# Minibinder mutations against ribosome-binding factor A

The binder covered a surface of bacterial ribosome-binding factor A made up of exposed β-strands and nearby helices, including one toward the C-terminus. The starting design was a 65-residue minibinder that met this surface mainly through its helices 1 and 2.

Target sequence: MASDKRVARVAEQIRKEIGQMLARGVISGLGFVTLVEVRLSRDLGLARLFVSIQGTPAERRKSMSRLVAGSKELRHLLAGRLLIRAVPELRIELDESLDRVESVTHLLAQLEQERQELEGDSPSEPVADPDGEPRED

Starting binder sequence: NNYRRQYRKFERFMQRFIKYWKTLTPELRQEFIDIFQRKARNFGDYGEEYADEFRRFMRQIRRLD

A model of the two together, with the target as the first chain:
Amino acid sequence: MASDKRVARVAEQIRKEIGQMLARGVISGLGFVTLVEVRLSRDLGLARLFVSIQGTPAERRKSMSRLVAGSKELRHLLAGRLLIRAVPELRIELDESLDRVESVTHLLAQLEQERQELEGDSPSEPVADPDGEPRED
Amino acid sequence: NNYRRQYRKFERFMQRFIKYWKTLTPELRQEFIDIFQRKARNFGDYGEEYADEFRRFMRQIRRLD
């Protein structure tokens, strides 16, 4: 098991290297994709790559599919850039952190509206979804 | 252009966070700040104006504290 400092250092190096590869277009056919965060396991065997993808739902699904299909190539290229003996497996995951912010603030808006109705205040505006996009989980 | 559209979406989340600040626990406040900081790092790489906007947001948060 690697120390916390070593895990963080390697994860940041992976984030930098993979981010550069994506920006250079190593995987063709991607829409607008941003590598947000890398979480590396303590045994350095698995790197979870959290990506933000812009586009229509169809474009985002296509970009995700392309990233997953290209993960072996990314790992191969990463092996040439890292100073570690065993390069981690790469797992592509969607960054859903803003979905959590939206869910909590939407709930708070509903509770505020209900409180105001009980007190005789009558705000008539419901809380709107900022994007109108459905969120996975 | 795509960065500006993305930033407007991001900004709406930050504005809602400010709106409901008083009802969030300290733990949720910090968790959401950490989320916003990670996302803002990516925007700052694409334009100084985005880093400036995020610095203004952080100043607003400090005043709410």

All structures and outcome labels here came from computational predictions, not from measurements. Each trial introduced mutations into the reference, meaning the best design up to that point, and was compared with it. Mutations always refer to the binder.

## Trial 1: K9R, I35L, N42M

The predicted effect of K9R, I35L and N42M on target engagement was a large reduction. In the reference, binder K9 on helix 1 had grazed target Q54, while I35 and N42 on helix 2 had rested against target S97 and T34, respectively. The variant could not be placed reliably on the target, so no single mutation could be blamed. The starting design remained the reference.

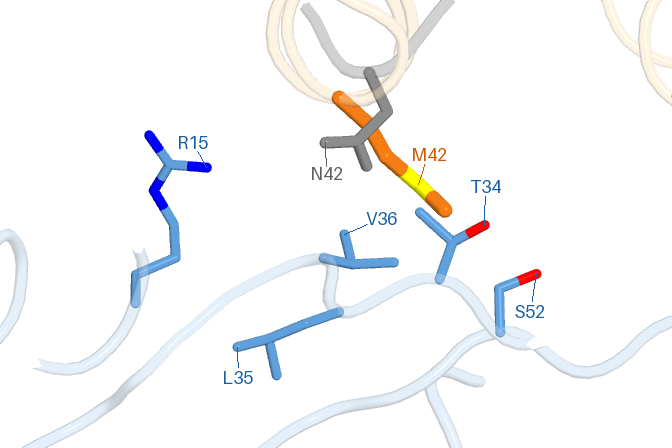
N42M, overlaid on the reference pose near target T34, L35 and V36, with the old side chain gray, the new one orange and target residues blue. Only one of the repeated predictions is pictured each time, with dashes for its possible hydrogen bonds; the text goes by what most predictions agree on, which may be fewer bonds.

## Trial 2: N42V

N42V, compared with the reference, was predicted to enhance affinity for the target. The asparagine had touched target T34, and valine reached both T34 and V36, although binder R41 lost its packing against target R15. A small, nonpolar side chain probably suited this strand surface better than an amide, which is costly to strip of water. N42V was carried forward.

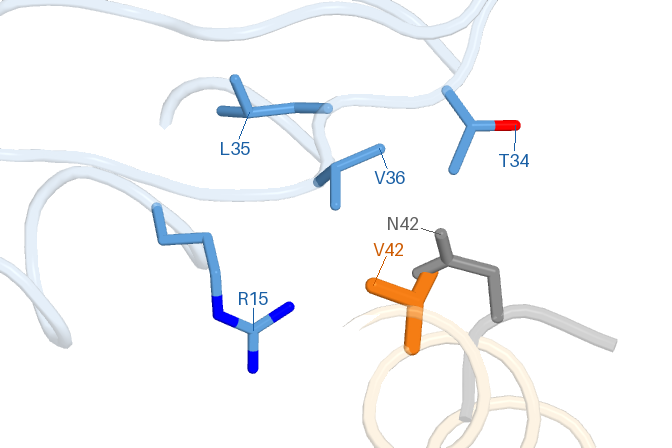
N42V beside target R15, T34, L35 and V36.

## Trial 3: R16A, F36L, R38E

The variant carrying R16A, F36L and R38E was annotated as strongly affinity-lowering in the prediction. Binder R16 had hydrogen-bonded to target T105, F36 had covered target L98 and V101, and R38 had formed a salt bridge with target E37. No dependable binding pose emerged. Two shortened side chains and a charge reversal were all possible causes, and the variant was dropped.

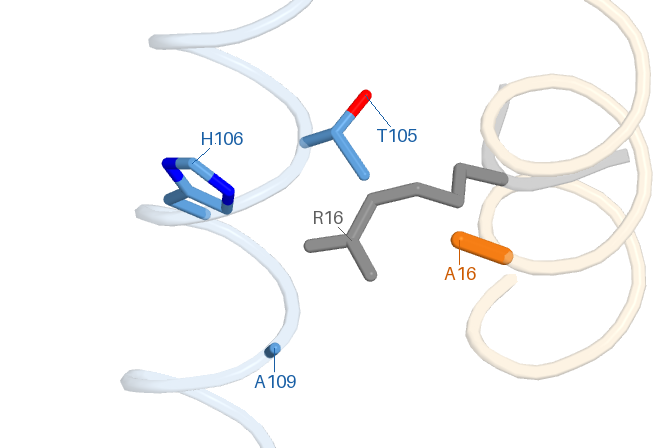
R16A with target T105, H106 and A109.

## Trial 4: F32H

The computed consequence of F32H was greatly weakened binding. Binder F32, on helix 2, had lain against target V101 and V104. Histidine kept those contacts and added a hydrogen bond to the V101 backbone, but binder R16 lost its bond to the target T105 backbone and Y20 lost contact with T105. A polar ring was probably a poor match for the two valines, despite the new bond. F32 was retained.

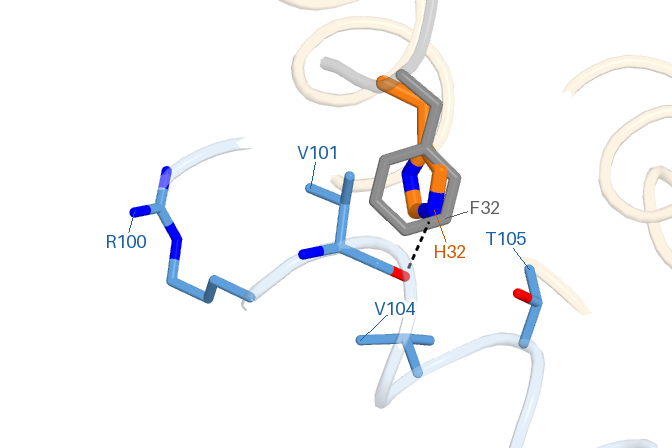
F32H with target R100, V101, V104 and T105.

## Trial 5: I35V, F36I, K39Y

Once I35V, F36I and K39Y were introduced, the design was predicted to bind neither more tightly nor more weakly. Binder V35 kept target S97 and V101 and added L98, whereas I36 made no consistent contact. Y39 kept the lysine's packing against target V36 and L98 and its hydrogen bond to S52, but not its salt bridge with D95. The pose shifted, and gains may have offset losses. The reference was unchanged.

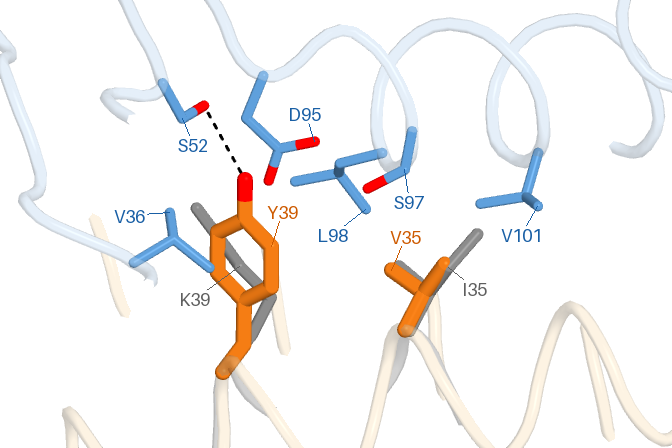
K39Y and I35V among target V36, S52, D95, S97, L98 and V101.

## Trial 6: R16W, F36E, V42S

R16W, F36E and V42S together sharply reduced predicted target engagement. Binder R16 had bonded to target T105, F36 had contacted target L98 and V101, and V42 had sat on target T34 and V36. The modelling gave no trustworthy complex. Putting a charge and a hydroxyl at two nonpolar contacts was a plausible cause, though the bulky tryptophan could not be excluded. None was kept.

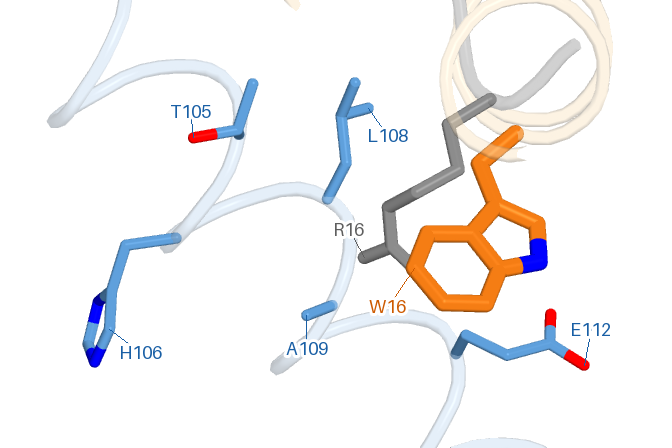
R16W near target T105, H106, L108 and A109.

## Trial 7: E31D, R38K, D45R

E31D, R38K and D45R, compared with the reference, were predicted to reduce affinity severely. Each altered a salt bridge from helix 2: binder E31 to target R100, binder R38 to target E37, and binder D45 to target R15. The variant's position on the target was uncertain. The first two mutations shortened a charged side chain and the third might have repelled R15, but their effects were not separated. The set was discarded.

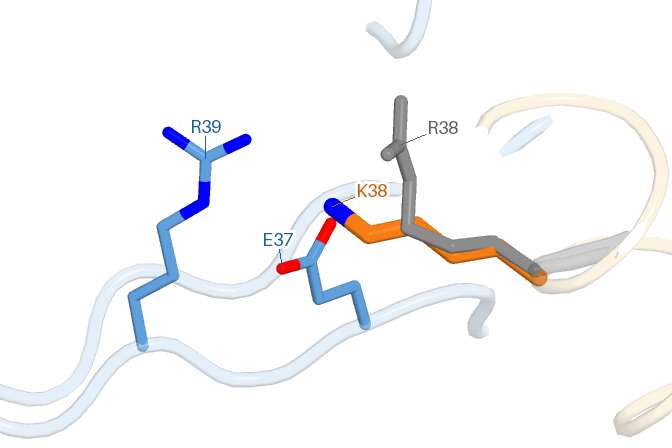
R38K, overlaid on the reference pose, with target E37 and R39.

## Trial 8: F32L, F36D, D45N

The prediction marked the F32L, F36D and D45N variant as strongly affinity-lowering. Binder F32 and F36 had together covered target L98, V101 and V104, and D45 had paired with target R15. No reliable pose was found. Aspartate seemed especially ill suited to that hydrophobic patch, but the smaller residue at 32 and the lost charge at 45 could also have contributed. The reference stood.

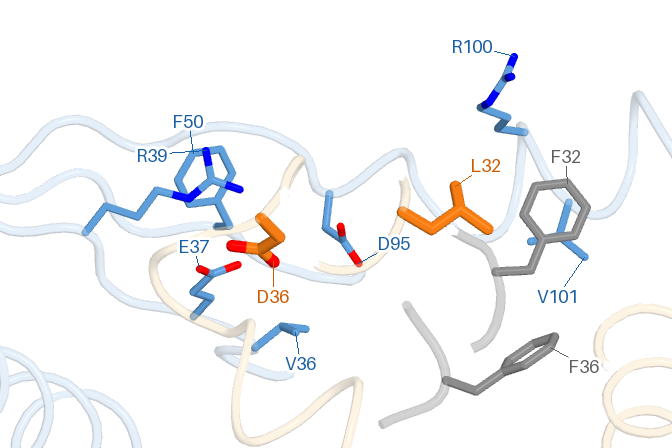
F32L and F36D, overlaid on the reference pose, with target V36, E37, F50, D95, R100 and V101.

## Trial 9: V42E

The predicted consequence of V42E was much weaker binding. Binder V42 had nestled against target T34 and V36, and this one mutation left the model unable to dock the binder convincingly. Glutamate is longer and hard to desolvate, so the result fitted the idea from N42V that this site preferred a compact, nonpolar group. Valine stayed.

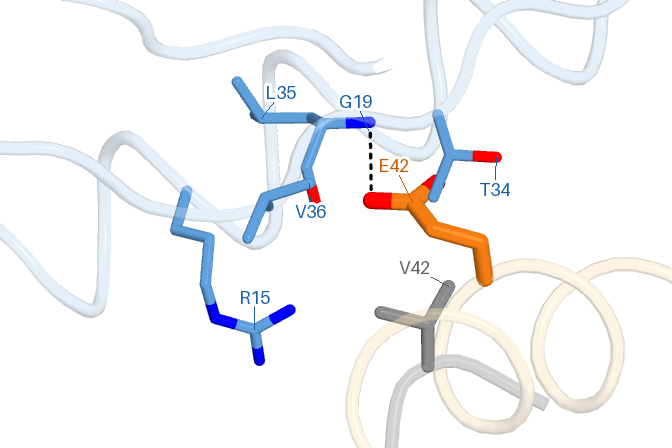
V42E near target R15, G19, T34, L35 and V36.

## Trial 10: K39H

Once K39H was introduced, the design became a much tighter binder in the prediction. Histidine, on helix 2, kept the lysine's contacts with target V36 and L98 but gave up the hydrogen bond to S52 and the salt bridge with D95. The contacts alone did not explain the gain. A compact, mostly neutral ring may have been cheaper to bury between strand and helix than a charged amine. K39H entered the reference.

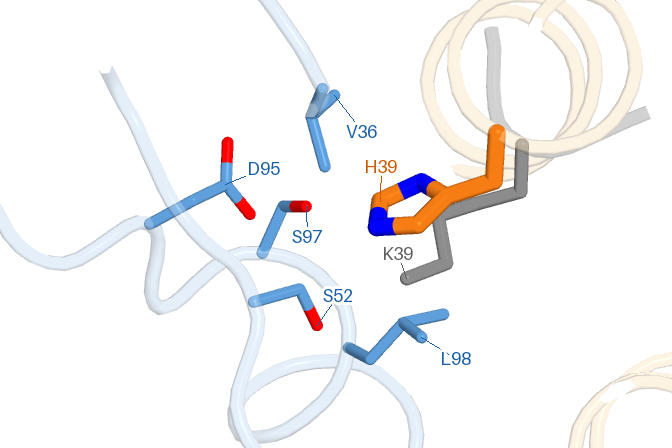
K39H with target V36, S52, D95, S97 and L98.

## Trial 11: I35E

The computed effect of I35E on target engagement was a steep decline. Binder I35 had packed against target S97 and V101. Glutamate hydrogen-bonded to S97 but lost V101 and brought its negative charge close to target D95, while binder F13 also lost V101. Charge repulsion and reduced hydrophobic cover probably outweighed the new bond. Isoleucine was retained.

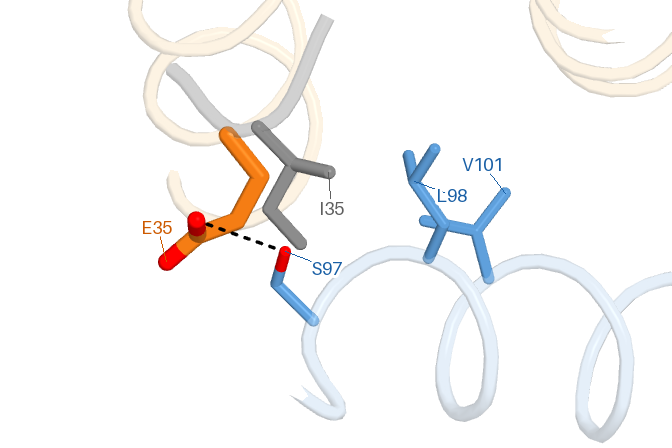
I35E beside target S97, L98 and V101.

## Trial 12: L28W, I35V, F36P

Relative to the reference, L28W, I35V and F36P were predicted to reduce affinity greatly. Binder L28 had only brushed target R100, whereas I35 and F36 had covered target S97, L98 and V101. The variant had no well-defined pose. Proline, which disrupts helical hydrogen bonding, was a likely culprit inside helix 2, although it was not tested alone. The mutations were dropped.

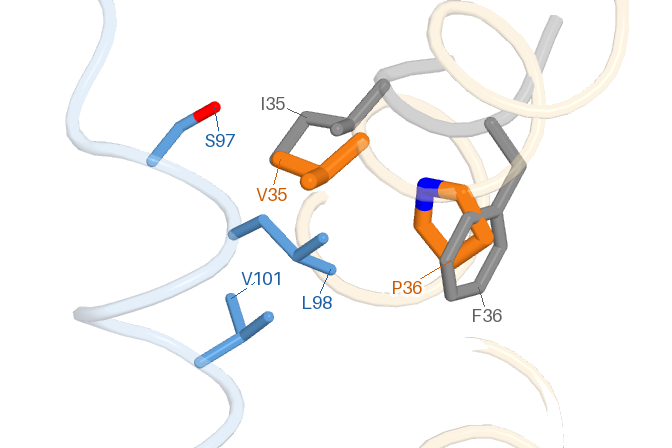
I35V and F36P with target S97, L98 and V101.

## Trial 13: K9R, F13I, Y20V

The variant with K9R, F13I and Y20V, all on helix 1, was annotated as affinity-enhancing in the prediction. Binder R9 kept the contact with target Q54 and gained salt bridges with target D99 and E102, despite lying near target R60. I13 retained the phenylalanine's contacts with target L98, V101 and E102, and V20 added target T105 to L108 and A109. Binder R16 exchanged its hydrogen bonds to T105 for packing against target H106 and A109.

The new charge pairs and smaller hydrophobic side chains may have seated helix 1 better, but the credit could not be divided. All three were carried forward, including K9R, which had fared poorly with different partners in trial 1.

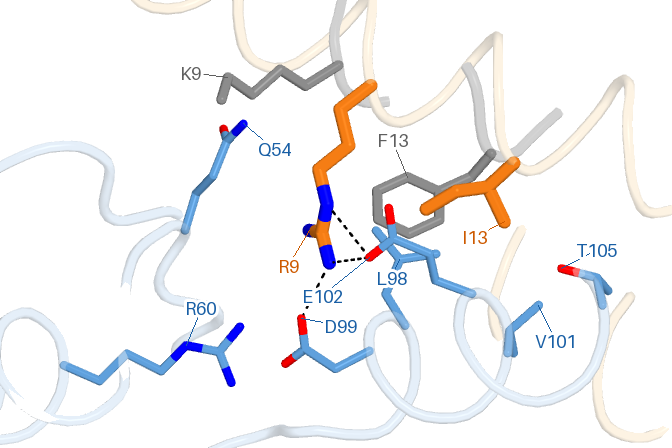
F13I and K9R with target Q54, R60, L98, D99, V101 and E102.

## Trial 14: K19R, F43Y, D45E

The modelled consequence of K19R, F43Y and D45E was strengthened binding. Binder positions 19 and 43, previously without consistent contacts, now lightly touched target A109 and T34, respectively. E45 kept the salt bridge with target R15 but approached the like-charged target E12. At the binder's N-terminus, N1 gained a backbone hydrogen bond with target A23 and Y3 met T34, while N2 and Q6 lost contacts. These scattered changes pointed to no clear cause. The set joined the reference.

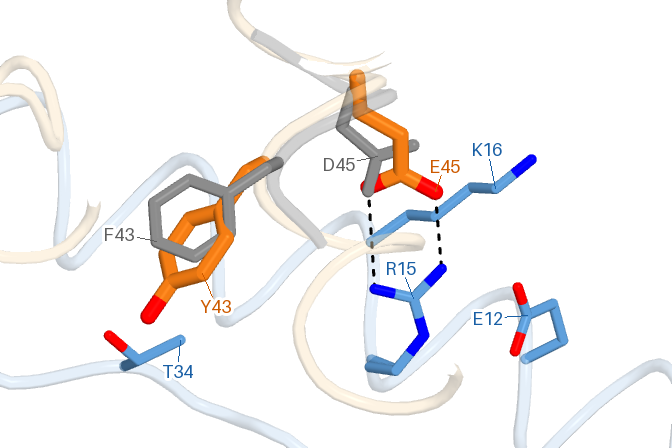
D45E and F43Y near target E12, R15, K16 and T34.

## Trial 15: R5E

With R5E introduced, the binder was predicted to be neither tighter nor weaker. Both arginine and glutamate at this early helix 1 position lay against target F32. The contact probably relied on the side chain's hydrocarbon portion, leaving the sign of the charge unimportant. The reference kept R5.

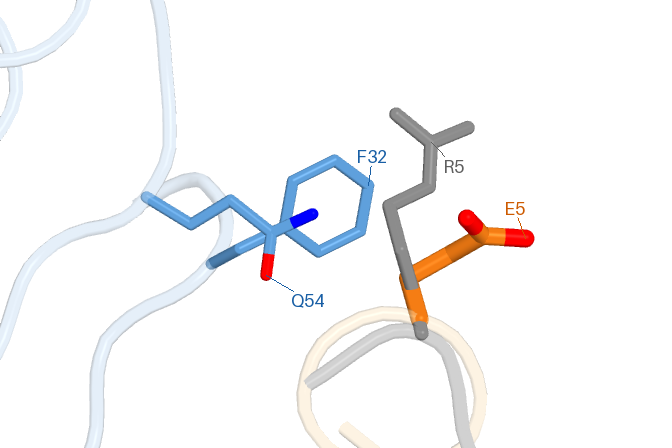
R5E with target F32 and Q54.

## Trial 16: R16D

R16D left predicted target engagement comparable to that of the reference. Binder R16 had rested on target T105, H106 and A109, and aspartate kept T105 and A109. The arginine's hydrogen bonds to T105 had already disappeared in trial 13, which may explain why a shorter, oppositely charged residue was tolerated. R16D was not adopted.

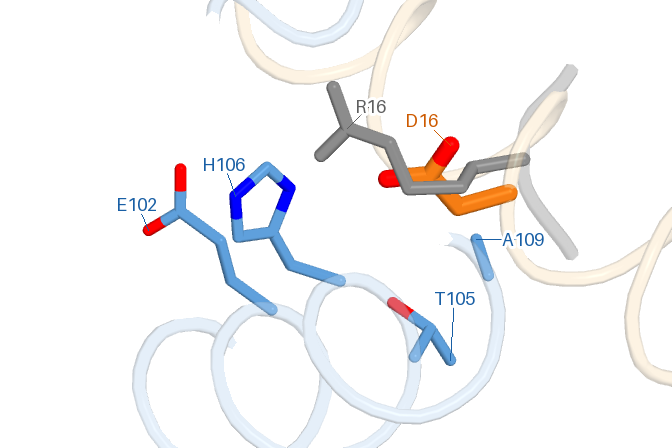
R16D near target E102, T105, H106 and A109.

## Trial 17: Y3D, R5T, F36W

Y3D, R5T and F36W, compared with the reference, were predicted to reduce affinity markedly. Binder D3 lost the tyrosine's contact with target T34, while T5 still touched target F32. W36 kept target V101 but lost L98, as did neighboring binder I35, and binder N1 came away from target A23. An oversized indole or a loosened N-terminus could each have been responsible. None was kept.

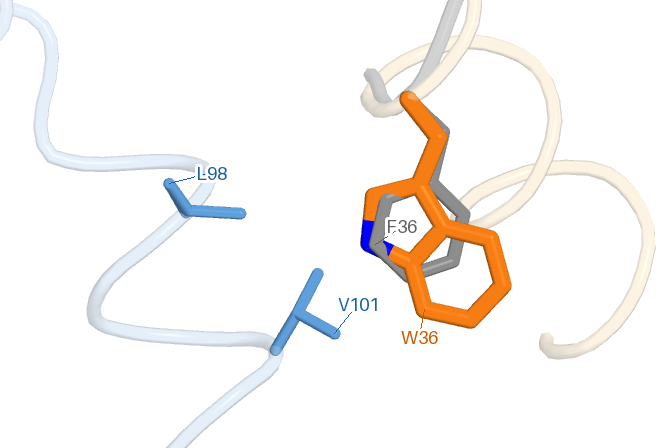
F36W with target L98 and V101.

## Trial 18: F32M

F32M was annotated as affinity-preserving in the prediction. Methionine matched the phenylalanine's contacts with target V101, V104 and T105, although binder L24 lost target L108 and binder E31 lost its salt bridge with target R100. Taken with F32H, this suggested that the site needed hydrophobic bulk more than an aromatic ring. The reference kept F32.

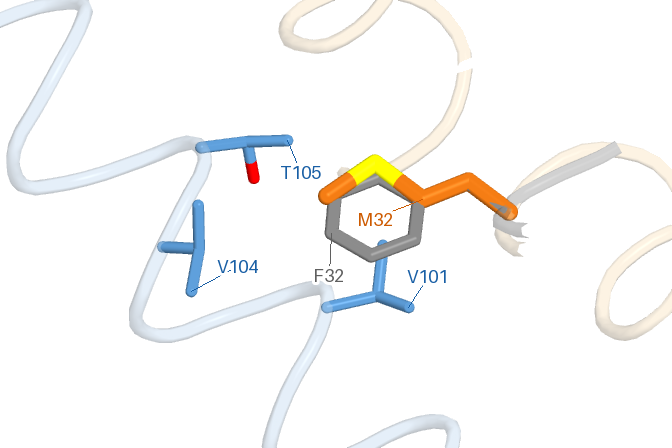
F32M beside target V101, V104 and T105.

## Final design and target preferences

The best design came from trial 14 and carried K9R, F13I, K19R, Y20V, K39H, N42V, F43Y and D45E. Its interface was modelled with confidence, and it was predicted to bind far better than the starting design.

Final binder sequence: NNYRRQYRRFERIMQRFIRVWKTLTPELRQEFIDIFQRHARVYGEYGEEYADEFRRFMRQIRRLD

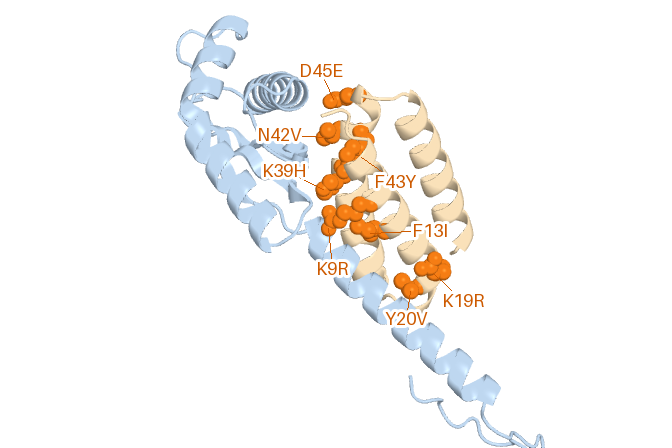
The final complex, with the target pale blue, the binder pale orange and side chains that differ from the start as orange spheres.

The predictions favored hydrophobic cover for the target helix bearing L98, V101, V104, T105 and L108, supplied by binder F10, I13, F17, V20, L24, F32, I35 and F36. Methionine also served at binder position 32. Against the target strands, they favored valine at 42, by target T34, and histidine at 39, between target V36 and L98.

Around this core, the favored design paired binder R9 with target D99 and E102, E31 with target R100, R38 with target E37, R41 with target E12, and E45 with target R15, although none of these pairs was shown individually to be essential. Binder positions 5 and 16 each tolerated charge reversal in that design.

The clearest things to avoid were histidine at binder position 32 and glutamate at 35 or 42, since even a new hydrogen bond did not make up for polarity at a hydrophobic contact. Acidic residues, proline, leucine and tryptophan at 36 appeared only in poorly scoring combinations, and isoleucine in a neutral one, so phenylalanine remained the best-supported choice there.